The target is a LemA family protein from Bacillota.

Target sequence: MVVMILVAVPWGVHNSLTKLREYAEGSYYYDNTGYAIYDGIDVREATANNLITLARKYTDVNTNLVGLIDELDYNVRLSQNSYGNFEEEAQVNQAMGDAAQALYEELKKTELEETDQKYPDQLIAQMESEQDKINRSSYNDDAREFNARLEKFPVNLLRGLAGVSPLATFDYE

Starting nanobody, numbered sequentially along its chain: QVQLQESGGGLVQPGGSLRLSCAASGTDFSLDDMGWYRQAPGKERELVASILKSGLTRYAESVEGRFTISRDNVKNTLYLQMNSLKPEDTAMYYCRDYDTRSWGQGTQVTVSS

The two are predicted to dock like this:
């Protein structure tokens, strides 16, 4: 009887957690409003590349831009290569936002051509607007619900089973 | 470099069925997460269905129960079986490879009486 309980209970818990995890993973591609965090990150990467392209026009005018461009470019490339690992994707998405903000702030100190003066504000606002959509995605709630289940006794003793590790969330401030 | 080509679109009466195919070249997509999207005139492109390499599927609410995503890894082909078609399903349908960030060129589906 004890051996049967020790096998049946962990197996039943594993199956329930797997279903919750699969539901949350699906929300990354299609949440309760039809939004996909995948698409949001793709938009942020493209917007960050536009900010880089703008900033490269002015590296002769302001050499402080060079390092900031390189840092943002690095995080965009890392983001593009992080697909398949939610923890890495989420960490890099935040780092990309931070690098974009730093580049934006330096561009605001740079004397831009008249035709370019509006773009730093527009591009950073586009990145933040898309992050607001990511923050509001139901995926984040679904992931937290799953993670909370992992922390409860006796489930917390079953950590490390395949497919039951925590899910990263993509919201941040 | 992955290249994706959709086929199987066309004109169909309401209630009819179509099966879309997406053939990939340049790589074996059996290791990739894939999806179908659609875009109606004047609307944003939206997810229709996705299938992960694990076999996990997700469907837009508007098509669940009517559409089925599948793939044949031997033929390197992604499918979308569309049943009980409605006029609101009229759109250009696109295949997507999430891992390579590639889109296909699209195939038109038109549902009208």
């Amino acid at each position: 009887m004890v051996v049967m309980i020790l096998v049946a209970v962990p197996w039943g818990v594993h199956n329930s957690l797997t279903k919750l995890r699969e539901y949350a993973e699906g929300s990354y591609y299609y949440d309760n409003t039809g939004y996909a965090i995948y698409d949001g990150i793709d938009v942020r990467e493209a917007t960050a590349n536009n900010l880089i392209t703008l900033a490269r026009k002015y590296t002769d005018v302001n050499t402080n831009l060079v390092g900031l461009i390189d840092e943002l470019d690095y995080n965009v490339r890392l983001s593009q290569n992080s697909y398949g690992n939610f923890e890495e994707e989420a960490q890099v998405n935040q780092a990309m936002g931070d690098a974009a903000q730093a580049l934006y702030e330096e561009l605001k100190k740079t004397e831009l051509e008249e035709t370019d003066q509006k773009y730093p504000d527009q591009l950073i606002a586009q990145m933040e607007s898309e992050q607001d959509k990511i923050n509001r995605s139901s995926y984040n709630d679904d992931a937290r619900e799953f993670n909370a289940r992992l922390e409860k006794f006796p489930v917390n003793l079953l950590r490390g089973l395949a497919g039951v590790s925590p899910l990263a969330t993509f919201d941040y401030e | 470099q992955v290249q994706l080509q959709e086929s199987g679109g066309g004109l169909v009466q309401p209630g009819g069925s179509l099966r879309l195919s997406c053939a990939a070249s340049g790589t074996d997509f059996s290791l990739d997460d894939m999806g179908w999207y659609r875009q109606a005139p004047g609307k944003e492109r939206e997810l229709v269905a996705s299938i992960l390499k694990s076999g996990l599927t997700r469907y837009a609410e508007s098509v669940e129960g009517r559409f089925t995503i599948s793939r044949d890894n031997v033929k390197n082909t992604l499918y979308l079986q569309m049943n009980s078609l409605k006029p609101e399903d009229t759109a250009m349908y696109y295949c997507r490879d999430y891992d390579t960030r590639s889109w296909g060129q699209g195939t038109q589906v038109t549902v009208s009486s």

Every structure and binding outcome here comes from prediction, and nothing was measured.

The first trial changes arginine 96 to threonine in the binder's CDR3. Carrying this change, the binder is predicted to interact far more weakly than its parent, the starting design. Arg96 lies against the target's Tyr38 and forms salt bridges with its Asp39 and Asp42, whereas the threonine variant cannot be placed reliably on the target. A short, neutral side chain probably lacks the reach and charge this acidic patch calls for. The parent stays.

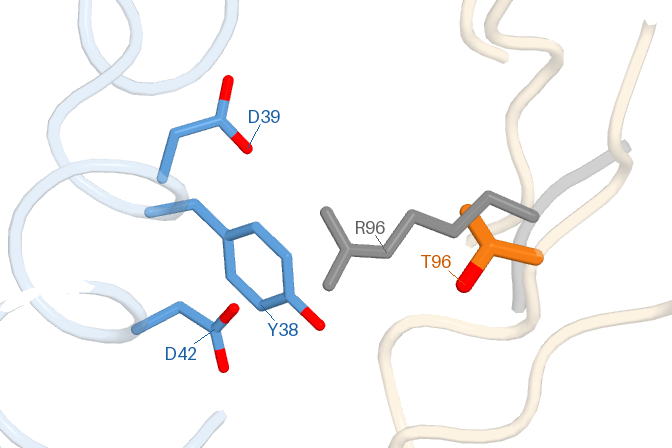
Arginine 96 to threonine near the target's Tyr38, Asp39 and Asp42, with the old side chain gray, the new one orange and target residues blue. Dashes in these pictures mark polar contacts in a single prediction; the text counts only contacts that most of the models share.

Due to the next change, arginine 101 to aspartate in CDR3, the modelled interaction is severely undermined. Arg101 pairs with the target's Asp42 and Glu45, hydrogen bonds to the backbone of Ser79 and rests against Gln80. With aspartate, no dependable binding arrangement emerges. Reversing the charge likely turns attraction into repulsion, and the change is dropped.

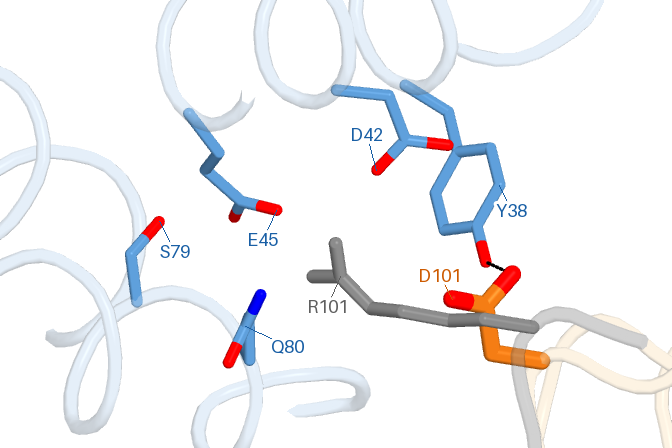
Arginine 101 to aspartate, with the target's Tyr38, Asp42, Glu45, Ser79 and Gln80.

For aspartate 33 to serine in CDR1, predicted affinity shows no real departure from the parent. Asp33 hydrogen bonds to the target's Tyr29 and Tyr83 and leans on the latter, while serine only grazes Tyr29. The binder's Tyr98 also loses touch with the target's Tyr83, and its Arg101 loses the bond to Ser79. These contacts appear dispensable here, but with no gain, the parent stays.

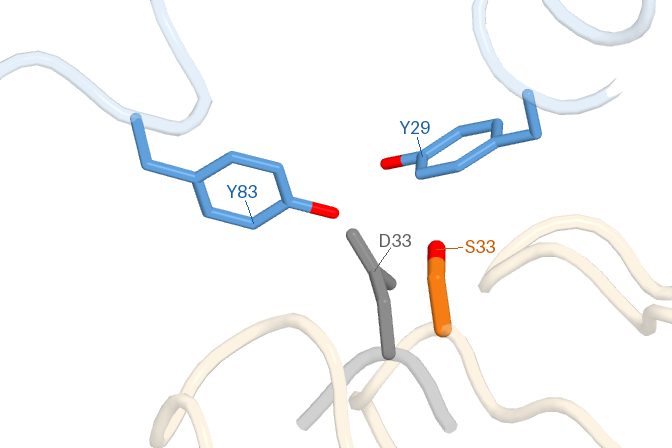
Aspartate 33 to serine, with the target's Tyr29 and Tyr83.

Carrying aspartate 99 to glycine in CDR3, the binder is predicted to bind more strongly than the parent. Asp99 rests against the target's Tyr83, which glycine hardly reaches. Elsewhere, the binder's Asp33 shifts its packing from Tyr83 to Tyr29, its Ser54 gains a hydrogen bond to Glu22, and its Arg58 meets Ser27. Removing a negative charge near an acidic surface may help, as may a more flexible loop. This design becomes the parent.

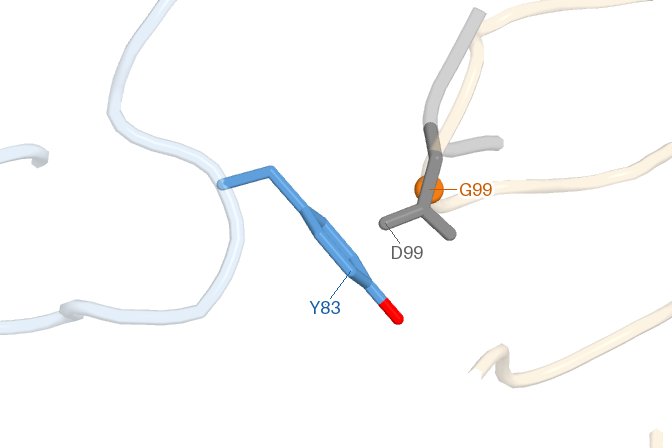
Aspartate 99 to glycine, with the target's Tyr83.

With aspartate 33 changed to glutamate in CDR1, the computed interaction is essentially undisturbed. The longer acid still touches the target's Tyr29 and hydrogen bonds to Tyr83, but gives up the hydrogen bond to Tyr29 and a backbone bond to Tyr83. Together with the serine result, this suggests that the position tolerates different polar side chains. The parent is kept.

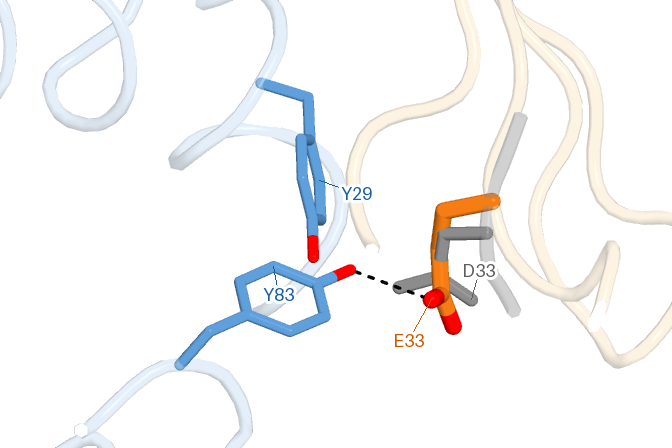
Aspartate 33 to glutamate, with the target's Tyr29 and Tyr83.

Predicted affinity after changing tyrosine 98 to glycine in CDR3 declines steeply. The binder's Tyr98 nestles among the target's Tyr29, Tyr38 and Tyr83, and its backbone hydrogen bonds to Tyr38. The glycine variant finds no convincing position on the target. Deleting the whole side chain presumably leaves a gap in this aromatic cluster, and the change is discarded.

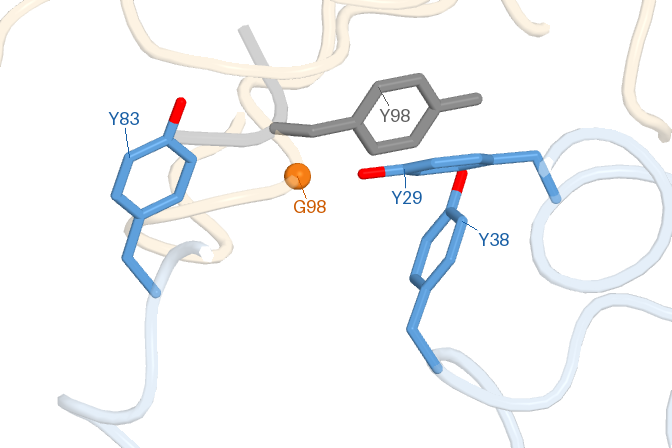
Tyrosine 98 to glycine, with the target's Tyr29, Tyr38 and Tyr83.

Carrying serine 54 to tyrosine in CDR2, the binder roughly matches the parent in predicted strength. Serine hydrogen bonds to the target's Glu22, and tyrosine lies against that same residue instead. One modest contact seems to stand in for another, so the parent remains.

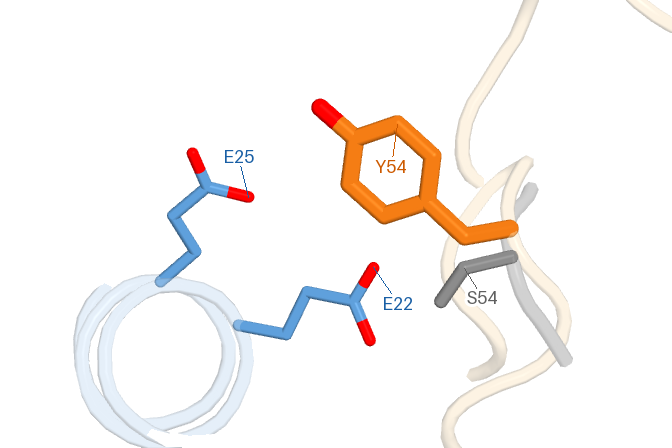
Serine 54 to tyrosine, with the target's Glu22 and Glu25.

Due to serine 50 to glutamate in CDR2, the predicted interaction is undermined. Ser50 only brushes the target's Tyr29. Glutamate comes near Gly26, Tyr29 and Tyr30 without engaging any firmly, and the binder's Arg58 loses its packing against Ser27 and Tyr30. A long, charged side chain with no partner may disturb its neighbors here. The change is set aside.

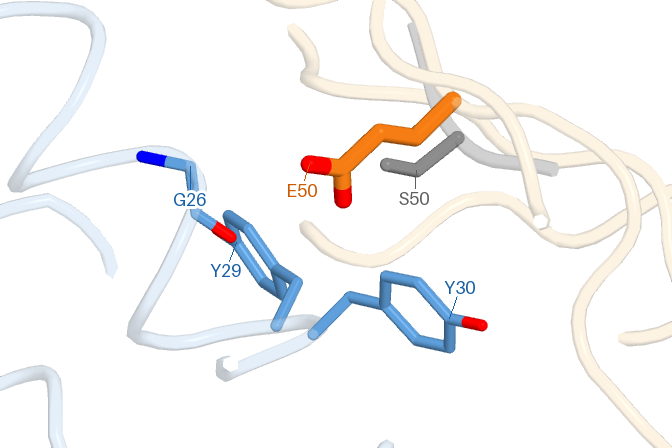
Serine 50 to glutamate, with the target's Gly26, Tyr29 and Tyr30.

For tyrosine 98 to isoleucine in CDR3, the affinity prediction is a decline from the parent. Isoleucine keeps contact with the target's Tyr38 and Tyr83 but loses Tyr29 and the backbone bond to Tyr38. The binder's Tyr37 gains a hydrogen bond to Tyr38 and its Arg101 settles against Asp42, while its Ser54 and Arg58 let go of Glu22 and Ser27, respectively. A branched hydrophobic group apparently replaces tyrosine only in part, and the parent stays.

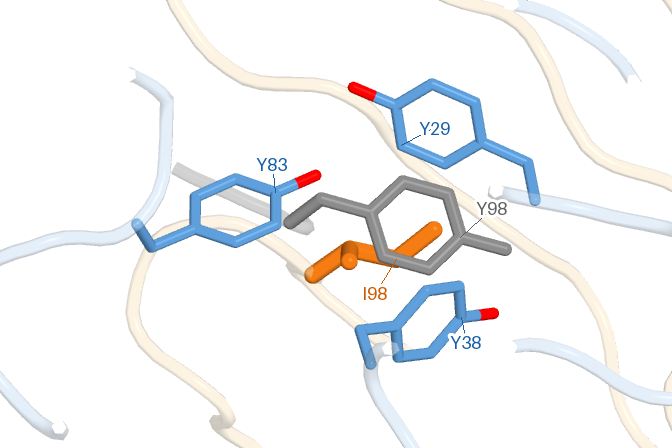
Tyrosine 98 to isoleucine, with the target's Tyr29, Tyr38 and Tyr83.

Carrying serine 50 to threonine in CDR2, the binder forms a stronger modelled interaction than the parent. Like serine, threonine makes only glancing contact with the target's Tyr29. The binder's Leu52 gains contact with Glu25, and its Ser54 loses the bond to Glu22. The contacts do not clearly explain the gain, though an added methyl group might steady this region without glutamate's length or charge. The change is carried forward.

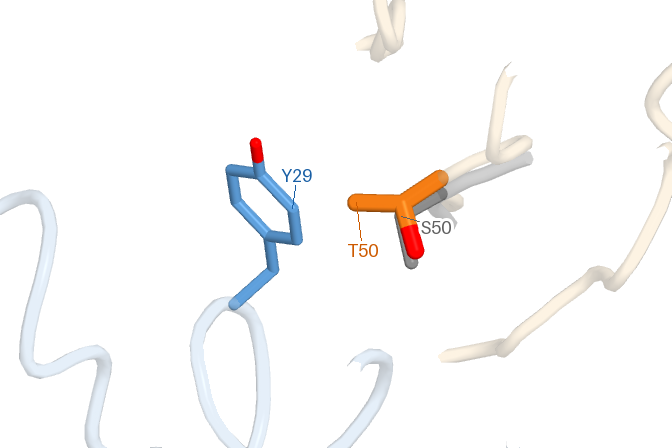
Serine 50 to threonine, with the target's Tyr29.

When aspartate 28 changes to isoleucine in CDR1, the predicted interaction is weakened. Neither residue makes lasting contact with the target, so the interface offers no explanation. An effect on the loop's shape is possible. The parent is retained.

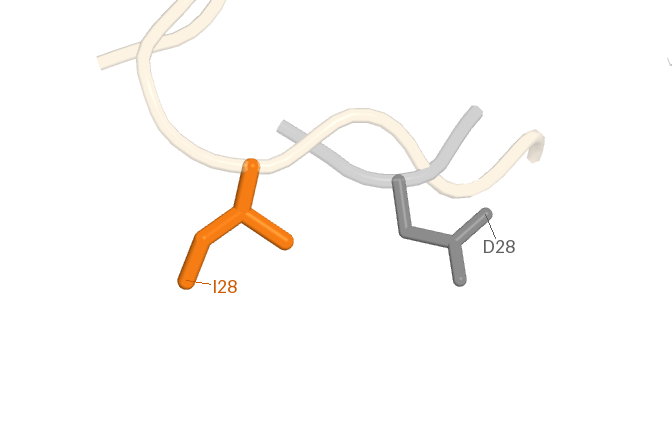
Aspartate 28 to isoleucine, with the old binder laid onto the new pose and no target residue close enough to draw.

Computed affinity with tyrosine 59 changed to arginine in CDR2 is about that of the parent. Both side chains merely skim the target's Tyr30. A position so loosely involved seems to accept very different chemistry, and the parent stays.

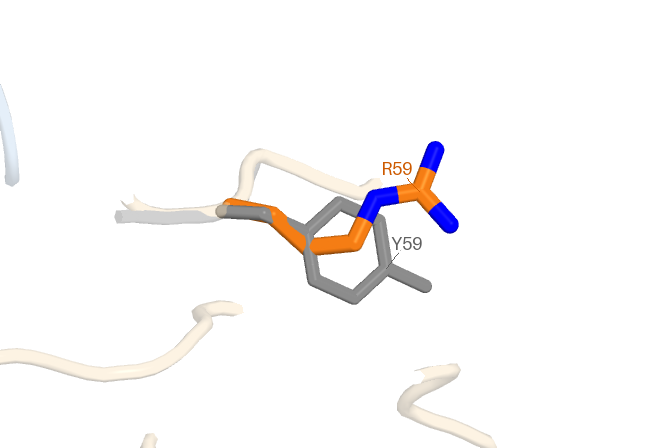
Tyrosine 59 to arginine, with no target residue close enough to draw.

Carrying leucine 52 to phenylalanine in CDR2, the binder is predicted to bind far more weakly. Leu52 fits against the target's Glu25 and Tyr29, whereas phenylalanine meets Glu22, Gly26 and Tyr29. The binder's Arg58 gains a hydrogen bond to the backbone of Gly26 but loses its packing against Tyr30. The rigid ring may be too bulky against this helix, so a wider spread of contacts need not mean a better fit. The change is dropped.

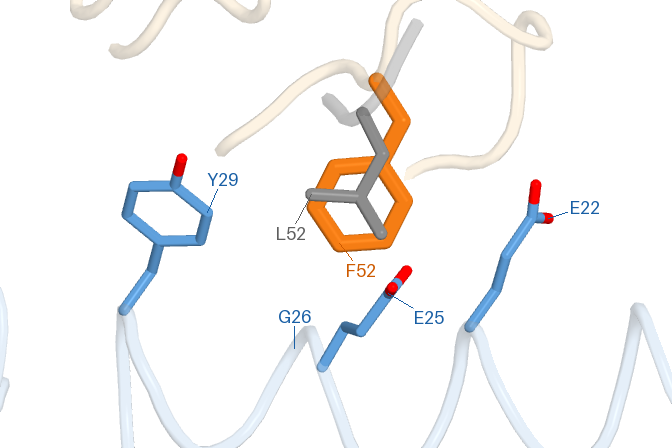
Leucine 52 to phenylalanine, with the target's Glu22, Glu25, Gly26 and Tyr29.

Changing arginine 96 to lysine in CDR3 leaves the modelled interaction largely undisturbed. In this parent, Arg96 lies along the target's Tyr38 and forms a salt bridge with Asp39. Lysine keeps the former contact but not the latter. Set beside the threonine result, this suggests that a long, positive side chain matters more than any particular salt bridge. Arginine stays.

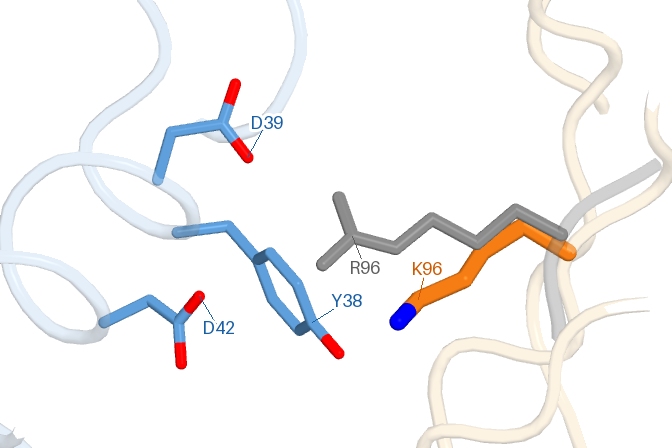
Arginine 96 to lysine, with the target's Tyr38, Asp39 and Asp42.

For phenylalanine 29 to serine in the binder's CDR1, predicted affinity improves over the parent. Neither side chain steadily touches the target. However, the binder's framework Tyr37 gains a hydrogen bond to Asp39, and its Asp33 moves off the target's Tyr29 to lie against Tyr83, though losing a backbone bond to it. The benefit is probably indirect, perhaps through a reshaped loop. This design becomes the parent.

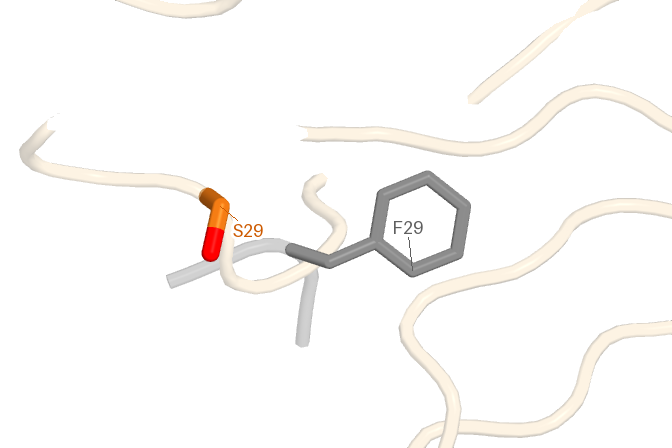
Phenylalanine 29 to serine, with the old binder laid onto the new pose and no target residue close enough to draw.

Carrying tyrosine 98 to phenylalanine in CDR3, the binder forms a far weaker predicted interaction. Phenylalanine keeps the contacts with the target's Tyr29, Tyr38 and Tyr83, including the backbone bond to Tyr38. Elsewhere, the binder's Thr50 loses contact with the target's Tyr29, and its Arg101 loses the bond to Ser79. These differences hardly account for so large a drop. The hydroxyl seems to matter in a way the contacts do not reveal, and tyrosine is kept.

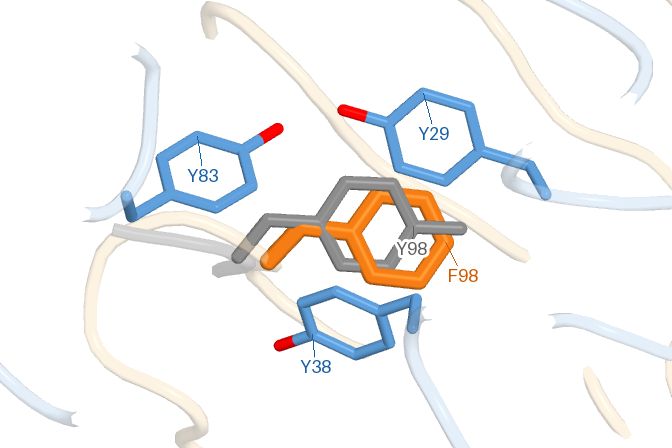
Tyrosine 98 to phenylalanine, with the target's Tyr29, Tyr38 and Tyr83.

Due to arginine 58 to isoleucine in CDR2, the predicted interaction is reinforced. Arg58 hydrogen bonds to the backbone of the target's Tyr23 and Tyr30 and lies against Gly26 and Tyr30. Isoleucine gives up those bonds, keeps the packing and extends it to Tyr29, while the binder's Arg101 gains contact with Tyr38. A compact hydrophobic side chain plausibly suits the surface formed by a glycine and neighboring tyrosines. The change is kept.

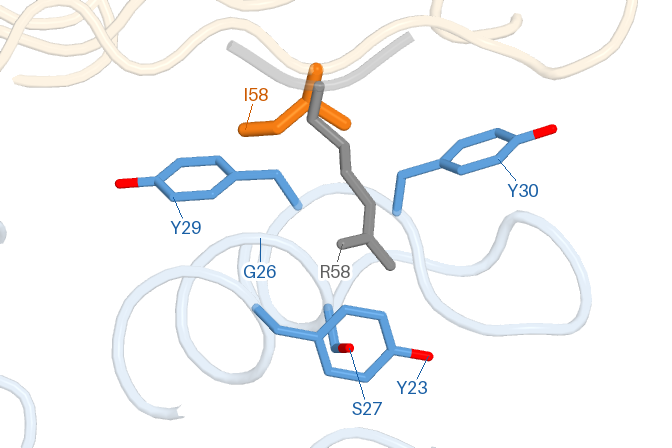
Arginine 58 to isoleucine, with the target's Tyr23, Gly26, Ser27, Tyr29 and Tyr30.

The best design overall combines aspartate 99 to glycine, serine 50 to threonine, phenylalanine 29 to serine and arginine 58 to isoleucine. It is predicted to bind far better than the starting design, with a confidently modelled interface.

Final sequence: QVQLQESGGGLVQPGGSLRLSCAASGTDSSLDDMGWYRQAPGKERELVATILKSGLTIYAESVEGRFTISRDNVKNTLYLQMNSLKPEDTAMYYCRDYGTRSWGQGTQVTVSS

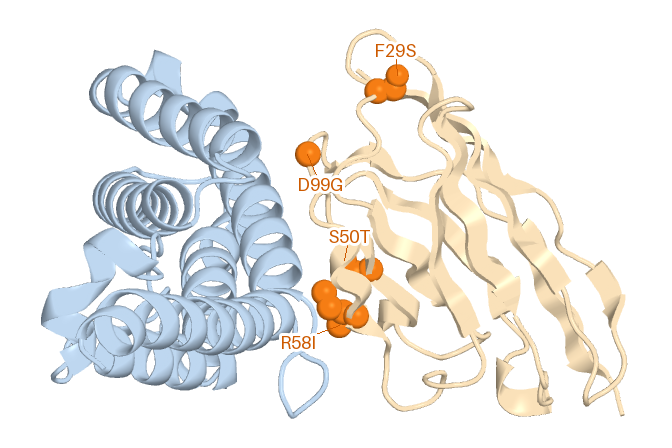
The whole final complex, with the target pale blue, the binder pale orange and the side chains that differ from the start as orange spheres.

Against this target, the predictions favor a CDR3 that combines positive charge with a well-placed tyrosine. Binder position 96 needs a long basic side chain, arginine or lysine, near the target's Asp39 and Asp42, and arginine at 101 suits the neighboring Glu45. Position 98 calls for tyrosine itself among the target's Tyr29, Tyr38 and Tyr83, since glycine, isoleucine and even phenylalanine all fall short. At 99, glycine is preferred to aspartate.

Around the target's Gly26, Tyr29 and Tyr30, the predictions favor uncharged side chains of moderate size: threonine at binder position 50, leucine at 52 and isoleucine at 58. Binder positions 33, 54 and 59 tolerate the changes tried. Away from direct contact, the binder fares better with serine at 29 and with aspartate retained at 28. The changes to avoid are a short, neutral residue at 96, an acid at 50 or 101, a bulky ring at 52, and replacing Tyr98.